# Tuning an antibody against an ArnR1-like protein

The target is an ArnR1-like winged helix-turn-helix domain-containing protein from a Deltaproteobacteria bacterium.

Target sequence (residues unprefixed below): MGTDIHAARRGLLKFIAKQGGSIPMRELHTHSLVFYQAGHQAFSQIMEGLVADALVAFDEGVFLLTDKGRAALDREEGEER

Starting antibody Fv (heavy chain H:, light chain L:, each numbered sequentially): VH: QVQLQHSGGGLEQPGGSLRISCAASGFTVRDYAMSWVRQAPGKGLQWVSTIRVIAGRTHYADSVRGRFTVSRDTSKNMVYLQMNSLRVEDTALYYCVKHQFPREFWGQGTLVTVSS VL: DIQMTQSPATLSVSPGETVTLSCRASQSVDDRLAWYRHKAGQAPMILVSGLFGRLSGAPARFSGSGYGTEFTLTITSLQSEDFAVYYCLQFGQYPYTFGQGTKVEVK

Predicted starting complex, target first:
């Protein structure tokens, strides 16, 4: 019954893309909690990792999908085919 | 490993100019907001400037706006602070800061002294 | 600009004590408030962000509280490395501004 961190990480990255590449942190945090049961601690760890990998940028309370993050999503979709 | 190496500090005259630098390793400077924070002798911390990720937008403390310019050079992986029209009150230890949400990484600082 | 006022200016305490530091903003910054510890001879260390509480790299003895204009940092069971200067920073609007600092010193 624990949070599947890998599924949540992939899901949050995809959701940022779905929102046009930009989302306020509070909205993403709410999505994380509702859809992945990833509360404050898990959400912070996931987003810290995405930012450290340069897949996501954080600027003035907004998470932004980077070119590297978009490329990572495109590669994953290609491999699933 | 994130490393922020300072250079360019030193002694200048009031009205002079100086560029201080922050060399980054272990990450690409373009991917993170970067800030300069300073501490004058015997004083507290003062935020000086930030260069944002998106569009490289820049922001400045009132006391330095129009005199200081923050910039980055992605090819050299450097952050710069160009300080013009220096004043004695600009004397401080200047820190380069990488913002890696939710964490920050701080350099050890470079000393700028402005005196006649 | 938003002024940040910290109190007390100096706090003399013994190791093992629990202390509370205060920070007041001249106008609301919502939860956009961070606390830093600055030990002599070292770079400042961020401890608490209002958005996510205690950061993963900060010791568990640090906790932050507040919203709007009134904020506190609580340090339980002070350790030797906690005798330092503490700053609050508002990042709700530019220009970002630090408080003047609270010095926590050994009694």
């Amino acid at each position: 019954m624990g949070t599947d961190i890998h599924a949540a990480r992939r899901g949050l990255l995809k959701f940022i893309a779905k929102q046009g590449g930009s989302i306020p942190m509070r909205e993403l945090h709410t999505h994380s909690l509702v859809f992945y049961q990833a509360g404050h601690q898990a959400f912070s760890q996931i987003m810290e990792g995405l930012v450290a990998d340069a897949l996501v940028a954080f600027d003035e309370g907004v998470f932004l999908l980077t070119d590297k993050g978009r490329a990572a999503l495109d590669r994953e979709e290609g491999e699933e085919r | 490993q994130v490393q922020l190496q300072h250079s360019g500090g030193g002694l200048e005259q009031p009205g002079g100019s100086l560029r201080i630098s922050c060399a980054a390793s272990g990450f690409t400077v373009r991917d993170y907001a970067m800030s300069w924070v300073r501490q004058a002798p015997g004083k507290g911390l003062q935020w000086v400037s930030t260069i944002r990720v998106i569009a490289g937008r820049t922001h400045y403390a009132d006391s330095v706006r129009g005199r200081f310019t923050v910039s980055r050079d992605t090819s050299k992986n450097m952050v710069y602070l160009q300080m013009n029209s220096l004043r004695v009150e600009d004397t401080a230890l200047y820190y380069c800061v990488k913002h890696q949400f939710p964490r920050e990484f701080w350099g050890q600082g470079t000393l700028v002294t402005v005196s006649s | 600009d938003i002024q940040m006022t910290q109190s007390p200016a100096t706090l003399s305490v013994s190791p093992g004590e629990t202390v509370t530091l205060s920070c007041r903003a001249s106008q609301s910054v919502d939860d956009r408030l961070a606390w830093y510890r600055h030990k002599a001879g070292q770079a400042p260390m961020i401890l608490v962000s209002g958005l996510f509480g205690r950061l993963s790299g900060a010791p568990a003895r640090f906790s932050g509280s507040g919203y709007g204009t009134e904020f506190t940092l609580t340090i339980t069971s002070l350790q030797s490395e906690d005798f330092a200067v503490y700053y609050c920073l508002q990042f709700g609007q530019y220009p970002y501004t630090f408080g003047q600092g609270t010095k926590v010193e050994v009694k």

All structures and binding outcomes here are computed predictions, not measurements.

## The heavy-chain loops

Problem: What's the predicted binding outcome of H:Ala33 to Ser, H:Val53 to Arg and H:Ile54 to Leu?

Solution: A reduction. In CDR-H2, H:Arg53 still meets Ala57, but H:Leu54 loses Leu64, suggesting a poorer fit against the target's strands. The starting design remains the incumbent, the best so far and the base for each new candidate.

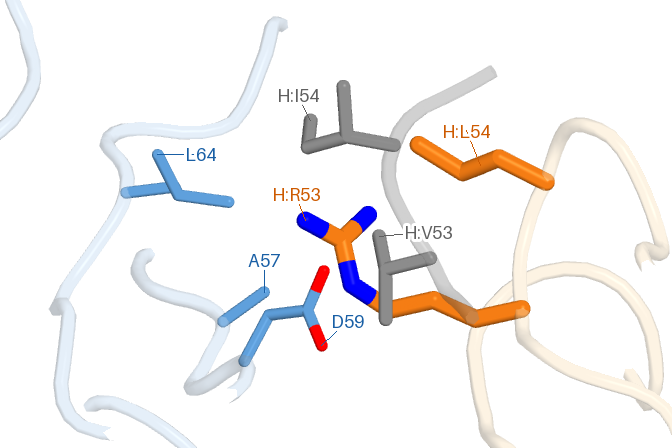
H:Val53 to Arg and H:Ile54 to Leu near Ala57, Asp59 and Leu64, with old side chains gray, new ones orange and target residues blue. Throughout, dashed lines are the polar contacts of just the one model drawn; only those that persist from model to model count as bonds in the text.

Problem: Weaker or stronger in the model: the binder with H:Pro102 to Leu?

Solution: Much stronger. This CDR-H3 residue keeps its contact with Glu48, adds a backbone hydrogen bond to it and reaches Ser44. Neighbouring H:Gln100 and H:Phe101 also gain contacts on that helix. Replacing proline frees a backbone NH and may let the loop settle better. This becomes the incumbent.

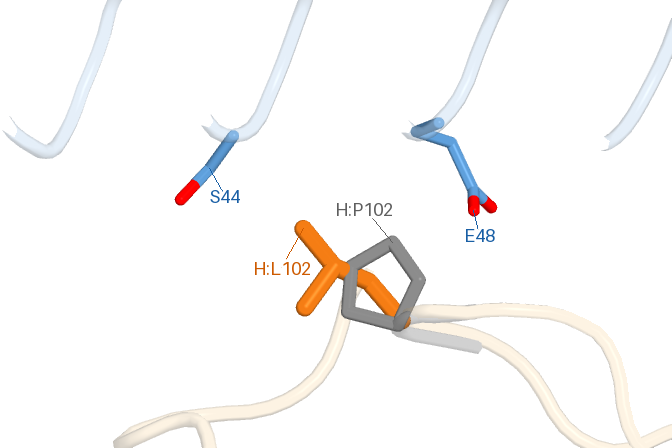
H:Pro102 to Leu beside Ser44 and Glu48.

Problem: Do H:Phe101 to Tyr, H:Leu102 to Arg and L:Asp31 to Thr make the binder stick better?

Solution: No, predicted binding worsens. H:Arg102 forms a salt bridge with Glu48, but the backbone hydrogen bond goes, as does L:Asp31's bridge to Arg26. H:Tyr101 loses Ser44 and Val51, perhaps because its hydroxyl suits this largely hydrophobic patch poorly.

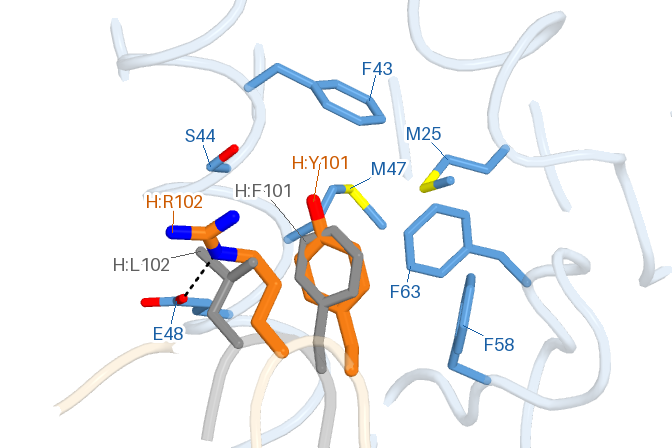
H:Phe101 to Tyr and H:Leu102 to Arg near Met25, Glu48 and Phe58.

Problem: True or false: H:Asp31, H:Ile54 and H:Gln100, each mutated to Tyr, would together favor binding.

Solution: False; they are predicted to disfavor it. H:Tyr31 reaches Thr66, Asp67 and Lys68, but H:Tyr54 gives up packing against Asp59 and Leu64, and H:Leu102 loses its backbone bond to Glu48. The losses apparently outweigh the gains.

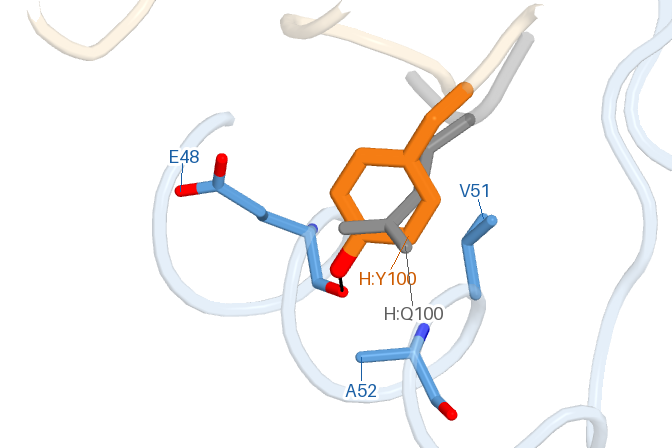
H:Gln100 to Tyr with Glu48, Val51 and Ala52.

## Around Met25 and Phe58

Problem: What does L:Leu51 to Ala do to modelled binding?

Solution: It reduces it. The CDR-L2 leucine rests against Met25, which alanine hardly reaches, and H:Val53 also loses Ala57. In this background, nothing seems to replace the missing hydrophobic contact.

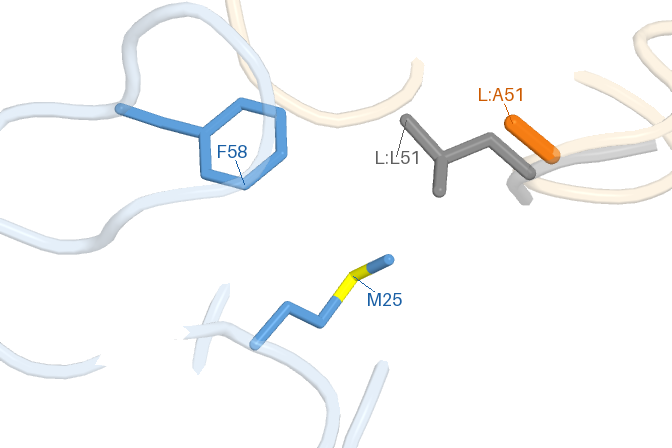
L:Leu51 to Ala near Met25 and Phe58.

Problem: Weaker or stronger: the candidate with H:Val53 to Lys, H:Phe101 to Trp and H:Arg103 to Lys?

Solution: Far weaker, by prediction. The model cannot place this binder reliably, so its contacts offer no explanation. Tryptophan may be too bulky for H:Phe101's place among Met25, Met47, Phe58 and Phe63, but that is conjecture.

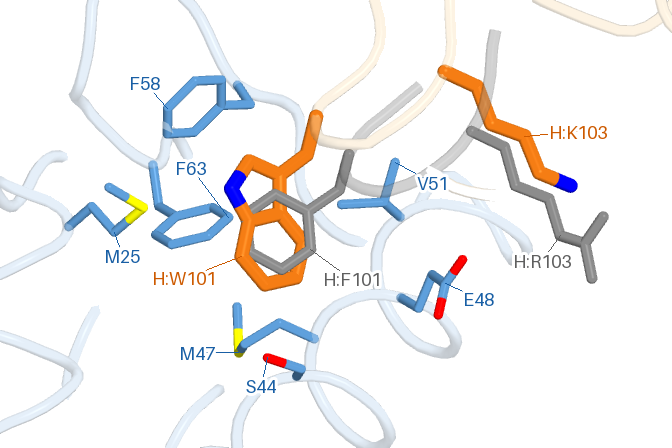
H:Phe101 to Trp and H:Arg103 to Lys with Met47, Glu48 and Phe63.

Problem: Does the binder hold on better with H:Ile54 to Leu, H:Phe101 to Arg and L:Tyr94 to Arg?

Solution: No, computed binding is much worse. H:Arg101 pairs with Glu48 and L:Arg94 with Glu60, but position 101 loses Met25, Met47 and Val51, while H:Leu54 only grazes the strands. Salt bridges seem a poor substitute for that packing.

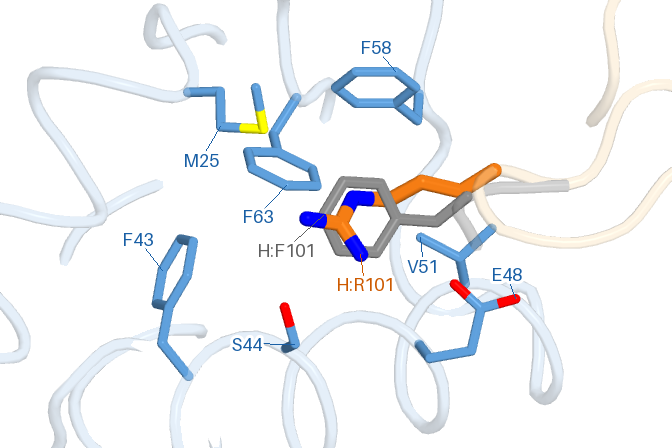
H:Phe101 to Arg among Met25, Glu48, Phe58 and Phe63.

## Asp59, Glu60 and the surrounding loops

Problem: True or false: relative to the incumbent, H:Ala33 to Ser, L:Leu33 to Val and L:Tyr96 to Arg would favor binding.

Solution: True in the model, and all three carry forward. In CDR-L3, L:Arg96 makes a salt bridge to Glu60 where tyrosine had no lasting contact, while H:Arg52 releases Glu60. Neither mutation at position 33 adds a contact, so the arginine is the likeliest contributor, though it is not tested alone.

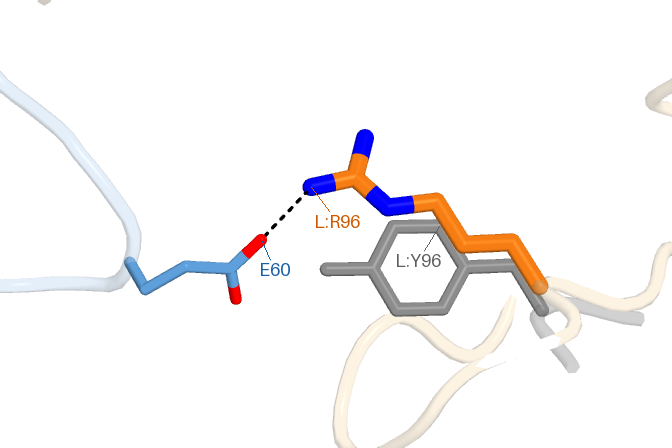
L:Tyr96 to Arg beside Glu60.

Problem: What's the expected outcome of H:Ser33 to Gly, L:Leu51 to Gly and L:Arg96 to Tyr?

Solution: Reduced binding. L:Tyr96 drops the salt bridge to Glu60, and L:Gly51, lacking a side chain, leaves Met25 and Phe58. Either loss could matter.

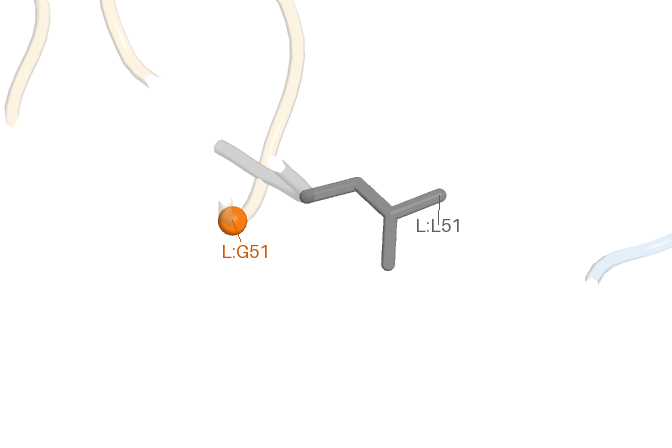
L:Leu51 to Gly, with the old binder overlaid on the new pose and no target residue near enough to draw.

Problem: Weaker or stronger: the binder with H:Tyr32 to Ser, H:Val53 to Ala and L:Arg96 to Tyr?

Solution: Much weaker in the prediction. In CDR-H1, H:Tyr32 hydrogen-bonds to the backbone of Val51 and Ala52, which serine appears too short to reach. H:Ala53 loses most of valine's strand contact, and L:Tyr96 offers Glu60 a hydrogen bond in place of a salt bridge.

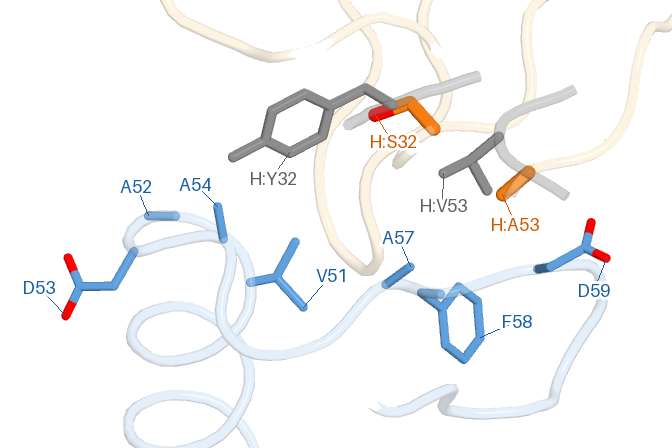
H:Tyr32 to Ser and H:Val53 to Ala near Val51, Ala52, Ala57 and Asp59.

Problem: Would H:Arg52 to Phe, H:Phe101 to Ile and L:Phe91 to Tyr tighten the grip?

Solution: No, predicted binding falls sharply. No trustworthy pose emerges, so the cause is uncertain. The mutations do remove both the charge that pairs with Asp59 and the aromatic ring at H:101.

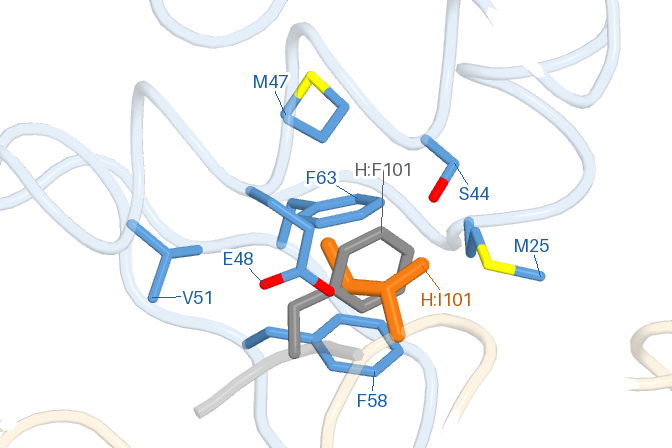
H:Phe101 to Ile with Met25, Met47, Phe58 and Phe63.

Problem: True or false: H:Val53 to Leu, H:Arg57 to Lys and L:Arg96 to Tyr would favor binding.

Solution: False; the model strongly disfavors them. H:Leu53 keeps valine's partners, but neighbouring H:Ile54 loses Asp59 and Leu64, and H:Lys57 stays off the target. L:Arg96's bridge to Glu60 disappears, and H:Arg52 taking it over apparently does not compensate.

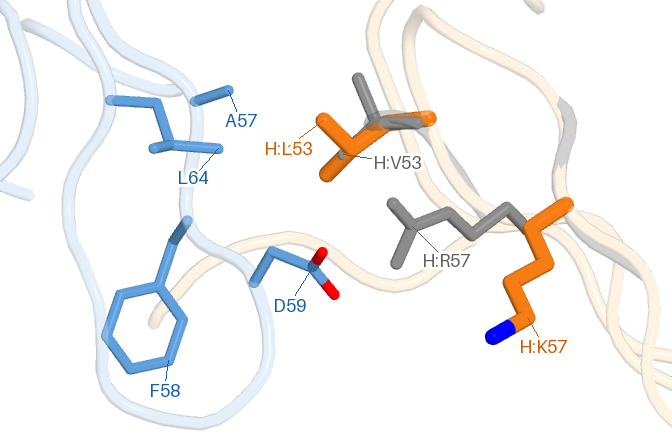
H:Val53 to Leu and H:Arg57 to Lys with Ala57, Asp59 and Leu64.

Problem: What's the computed outcome of H:Val53 to Leu, L:Asp31 to Glu and L:Phe91 to Leu?

Solution: A large reduction in binding. The longer L:Glu31 turns a faint contact with Arg26 into a salt bridge, but H:Leu53 loses Ala57, and CDR-H1 loses contacts with Val51, Ala52 and Ala54. Extra bulk at H:53 may unsettle its neighbours.

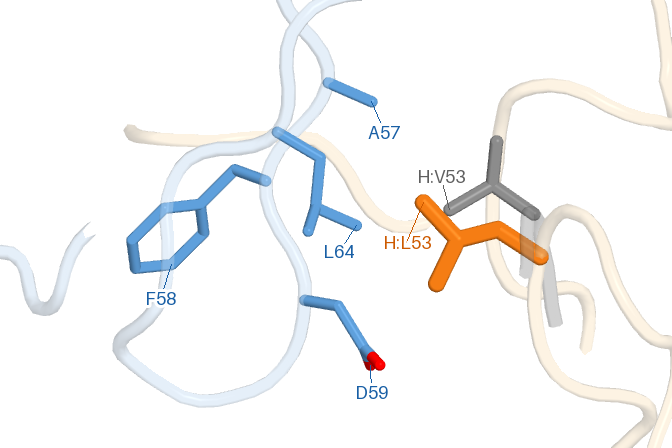
H:Val53 to Leu near Ala57, Phe58 and Asp59.

## The edges of the interface

Problem: Weaker or stronger: the binder with L:Asp30 to Ser?

Solution: Neither; predicted binding is about the same. Both side chains at this CDR-L1 position stay clear of the target. A new backbone hydrogen bond between L:Phe52 and His40 brings no evident benefit, and the incumbent stays.

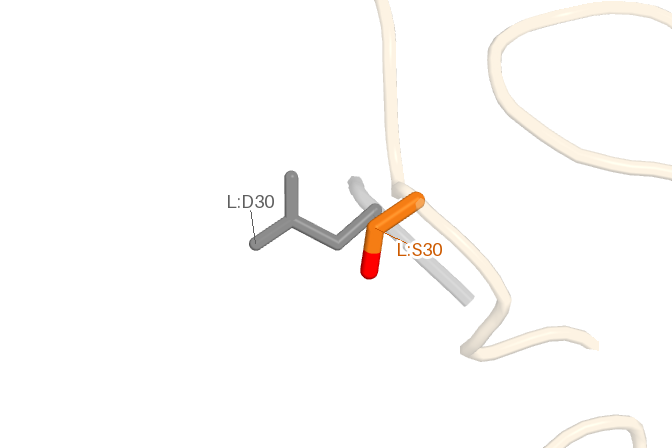
L:Asp30 to Ser, with no target residue close enough to show.

Problem: Do H:Gln100 to His, L:Leu51 to Ala and L:Tyr94 to Asn help the binder stick?

Solution: No, modelled binding is far worse. H:His100 keeps Glu48 but loses Ala52, L:Asn94 loses Glu60, and L:Ala51 trades hydrophobic packing for a backbone bond to Arg26. The binder also shifts, breaking H:Tyr32's hydrogen bonds, which probably adds to the cost.

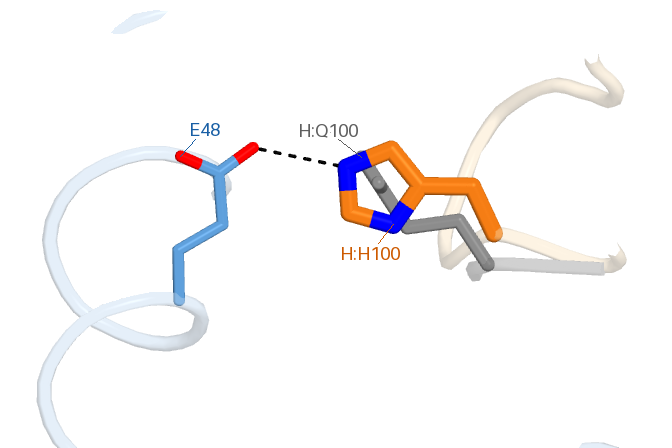
H:Gln100 to His beside Glu48, with the old binder overlaid on the new pose.

Problem: True or false: H:Arg30 to Ser, H:Ile54 to Val and L:Leu51 to Ala would favor binding.

Solution: True by prediction, and this candidate becomes the incumbent. Position H:30 remains out of contact, H:Val54 keeps Asp59 but loses Leu64, and L:Ala51 leaves Met25 and Phe58. Meanwhile L:Phe52 gains His29, and H:Arg103 exchanges its Glu48 salt bridge for a backbone hydrogen bond. These contacts do not clearly explain the gain. Since L:Ala51 alone fares worse earlier, context appears to matter.

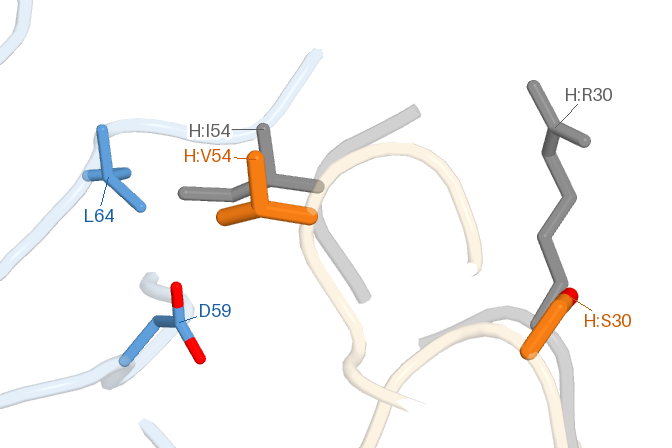
H:Ile54 to Val and H:Arg30 to Ser with Asp59 and Leu64.

Problem: What's the predicted outcome of H:Tyr32 to Phe, H:Val53 to Lys and L:Ala51 to Leu?

Solution: A steep drop in binding. L:Leu51 regains Met25, but H:Lys53 loses Asp59 despite its opposite charge. H:Phe32 loses both the hydrogen bonding and the Val51 packing, suggesting that tyrosine's hydroxyl helps hold the ring in place.

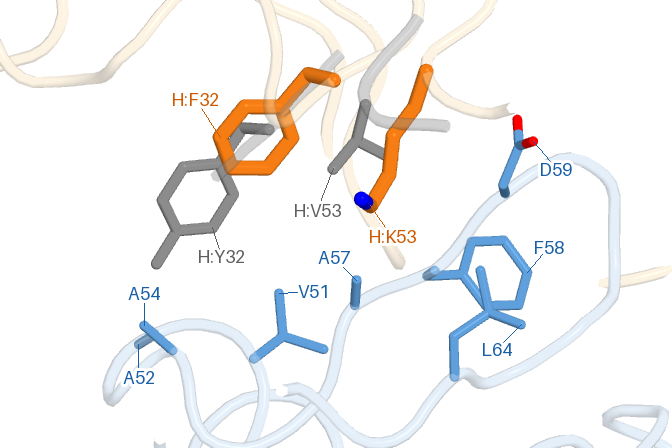
H:Tyr32 to Phe and H:Val53 to Lys near Val51, Ala52, Ala57 and Asp59.

Problem: Weaker or stronger: the binder with H:Asp31 to Ala, H:Ser33 to Gly and L:Phe52 to Met?

Solution: Far weaker in the model. L:Met52 retains Met25 and His29 but loses His40 and Phe43, which may prefer an aromatic partner. H:Ala31 leaves Ala54, the binder moves, and H:Tyr32's bonds to the target backbone break.

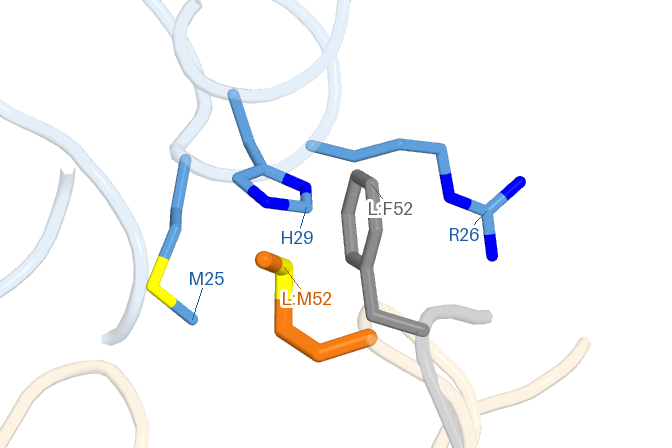
L:Phe52 to Met near Met25, Arg26 and His29, with the old binder overlaid on the new pose.

## The whole interface

The best design carries H:Arg30 to Ser, H:Ala33 to Ser, H:Ile54 to Val, H:Pro102 to Leu, L:Leu33 to Val, L:Leu51 to Ala and L:Tyr96 to Arg. It is predicted to bind far better than the start, with a confidently modelled interface.

Final sequence: VH: QVQLQHSGGGLEQPGGSLRISCAASGFTVSDYSMSWVRQAPGKGLQWVSTIRVVAGRTHYADSVRGRFTVSRDTSKNMVYLQMNSLRVEDTALYYCVKHQFLREFWGQGTLVTVSS VL: DIQMTQSPATLSVSPGETVTLSCRASQSVDDRVAWYRHKAGQAPMILVSGAFGRLSGAPARFSGSGYGTEFTLTITSLQSEDFAVYYCLQFGQYPRTFGQGTKVEVK

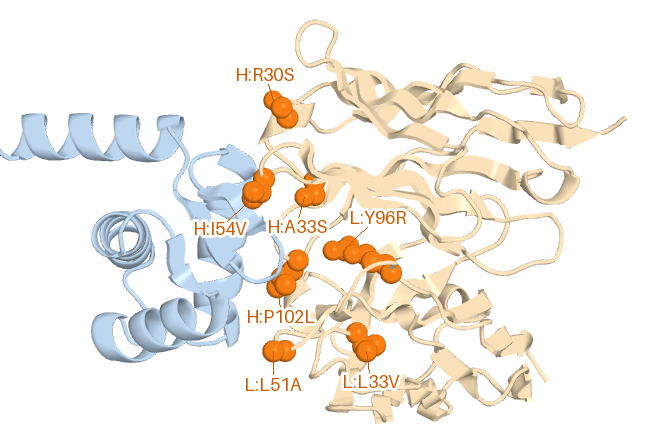
The final complex, with the target pale blue, the binder pale orange and mutated side chains as orange spheres.

The predictions favor phenylalanine at H:101 against Met25, Met47, Val51, Phe58 and Phe63, within a CDR-H3 whose backbone hydrogen-bonds to Glu48. Leucine in place of proline at H:102 is the only gain traced to a single mutation.

Around that core, they favor H:Tyr32's hydroxyl for the backbone of Val51 and Ala52, and compact, beta-branched residues at H:53 and H:54 for the strands. On the light chain, they favor an aromatic L:Phe52 near His40 and Phe43, with hydrogen-bonding L:Tyr94 and positively charged L:Arg96 at Glu60.

Every candidate that replaces H:Phe101, H:Tyr32, H:Val53 or L:Arg96 fares worse, though always alongside other mutations. The predictions argue against disturbing these positions, and against trading close hydrophobic packing or backbone hydrogen bonds for extra salt bridges.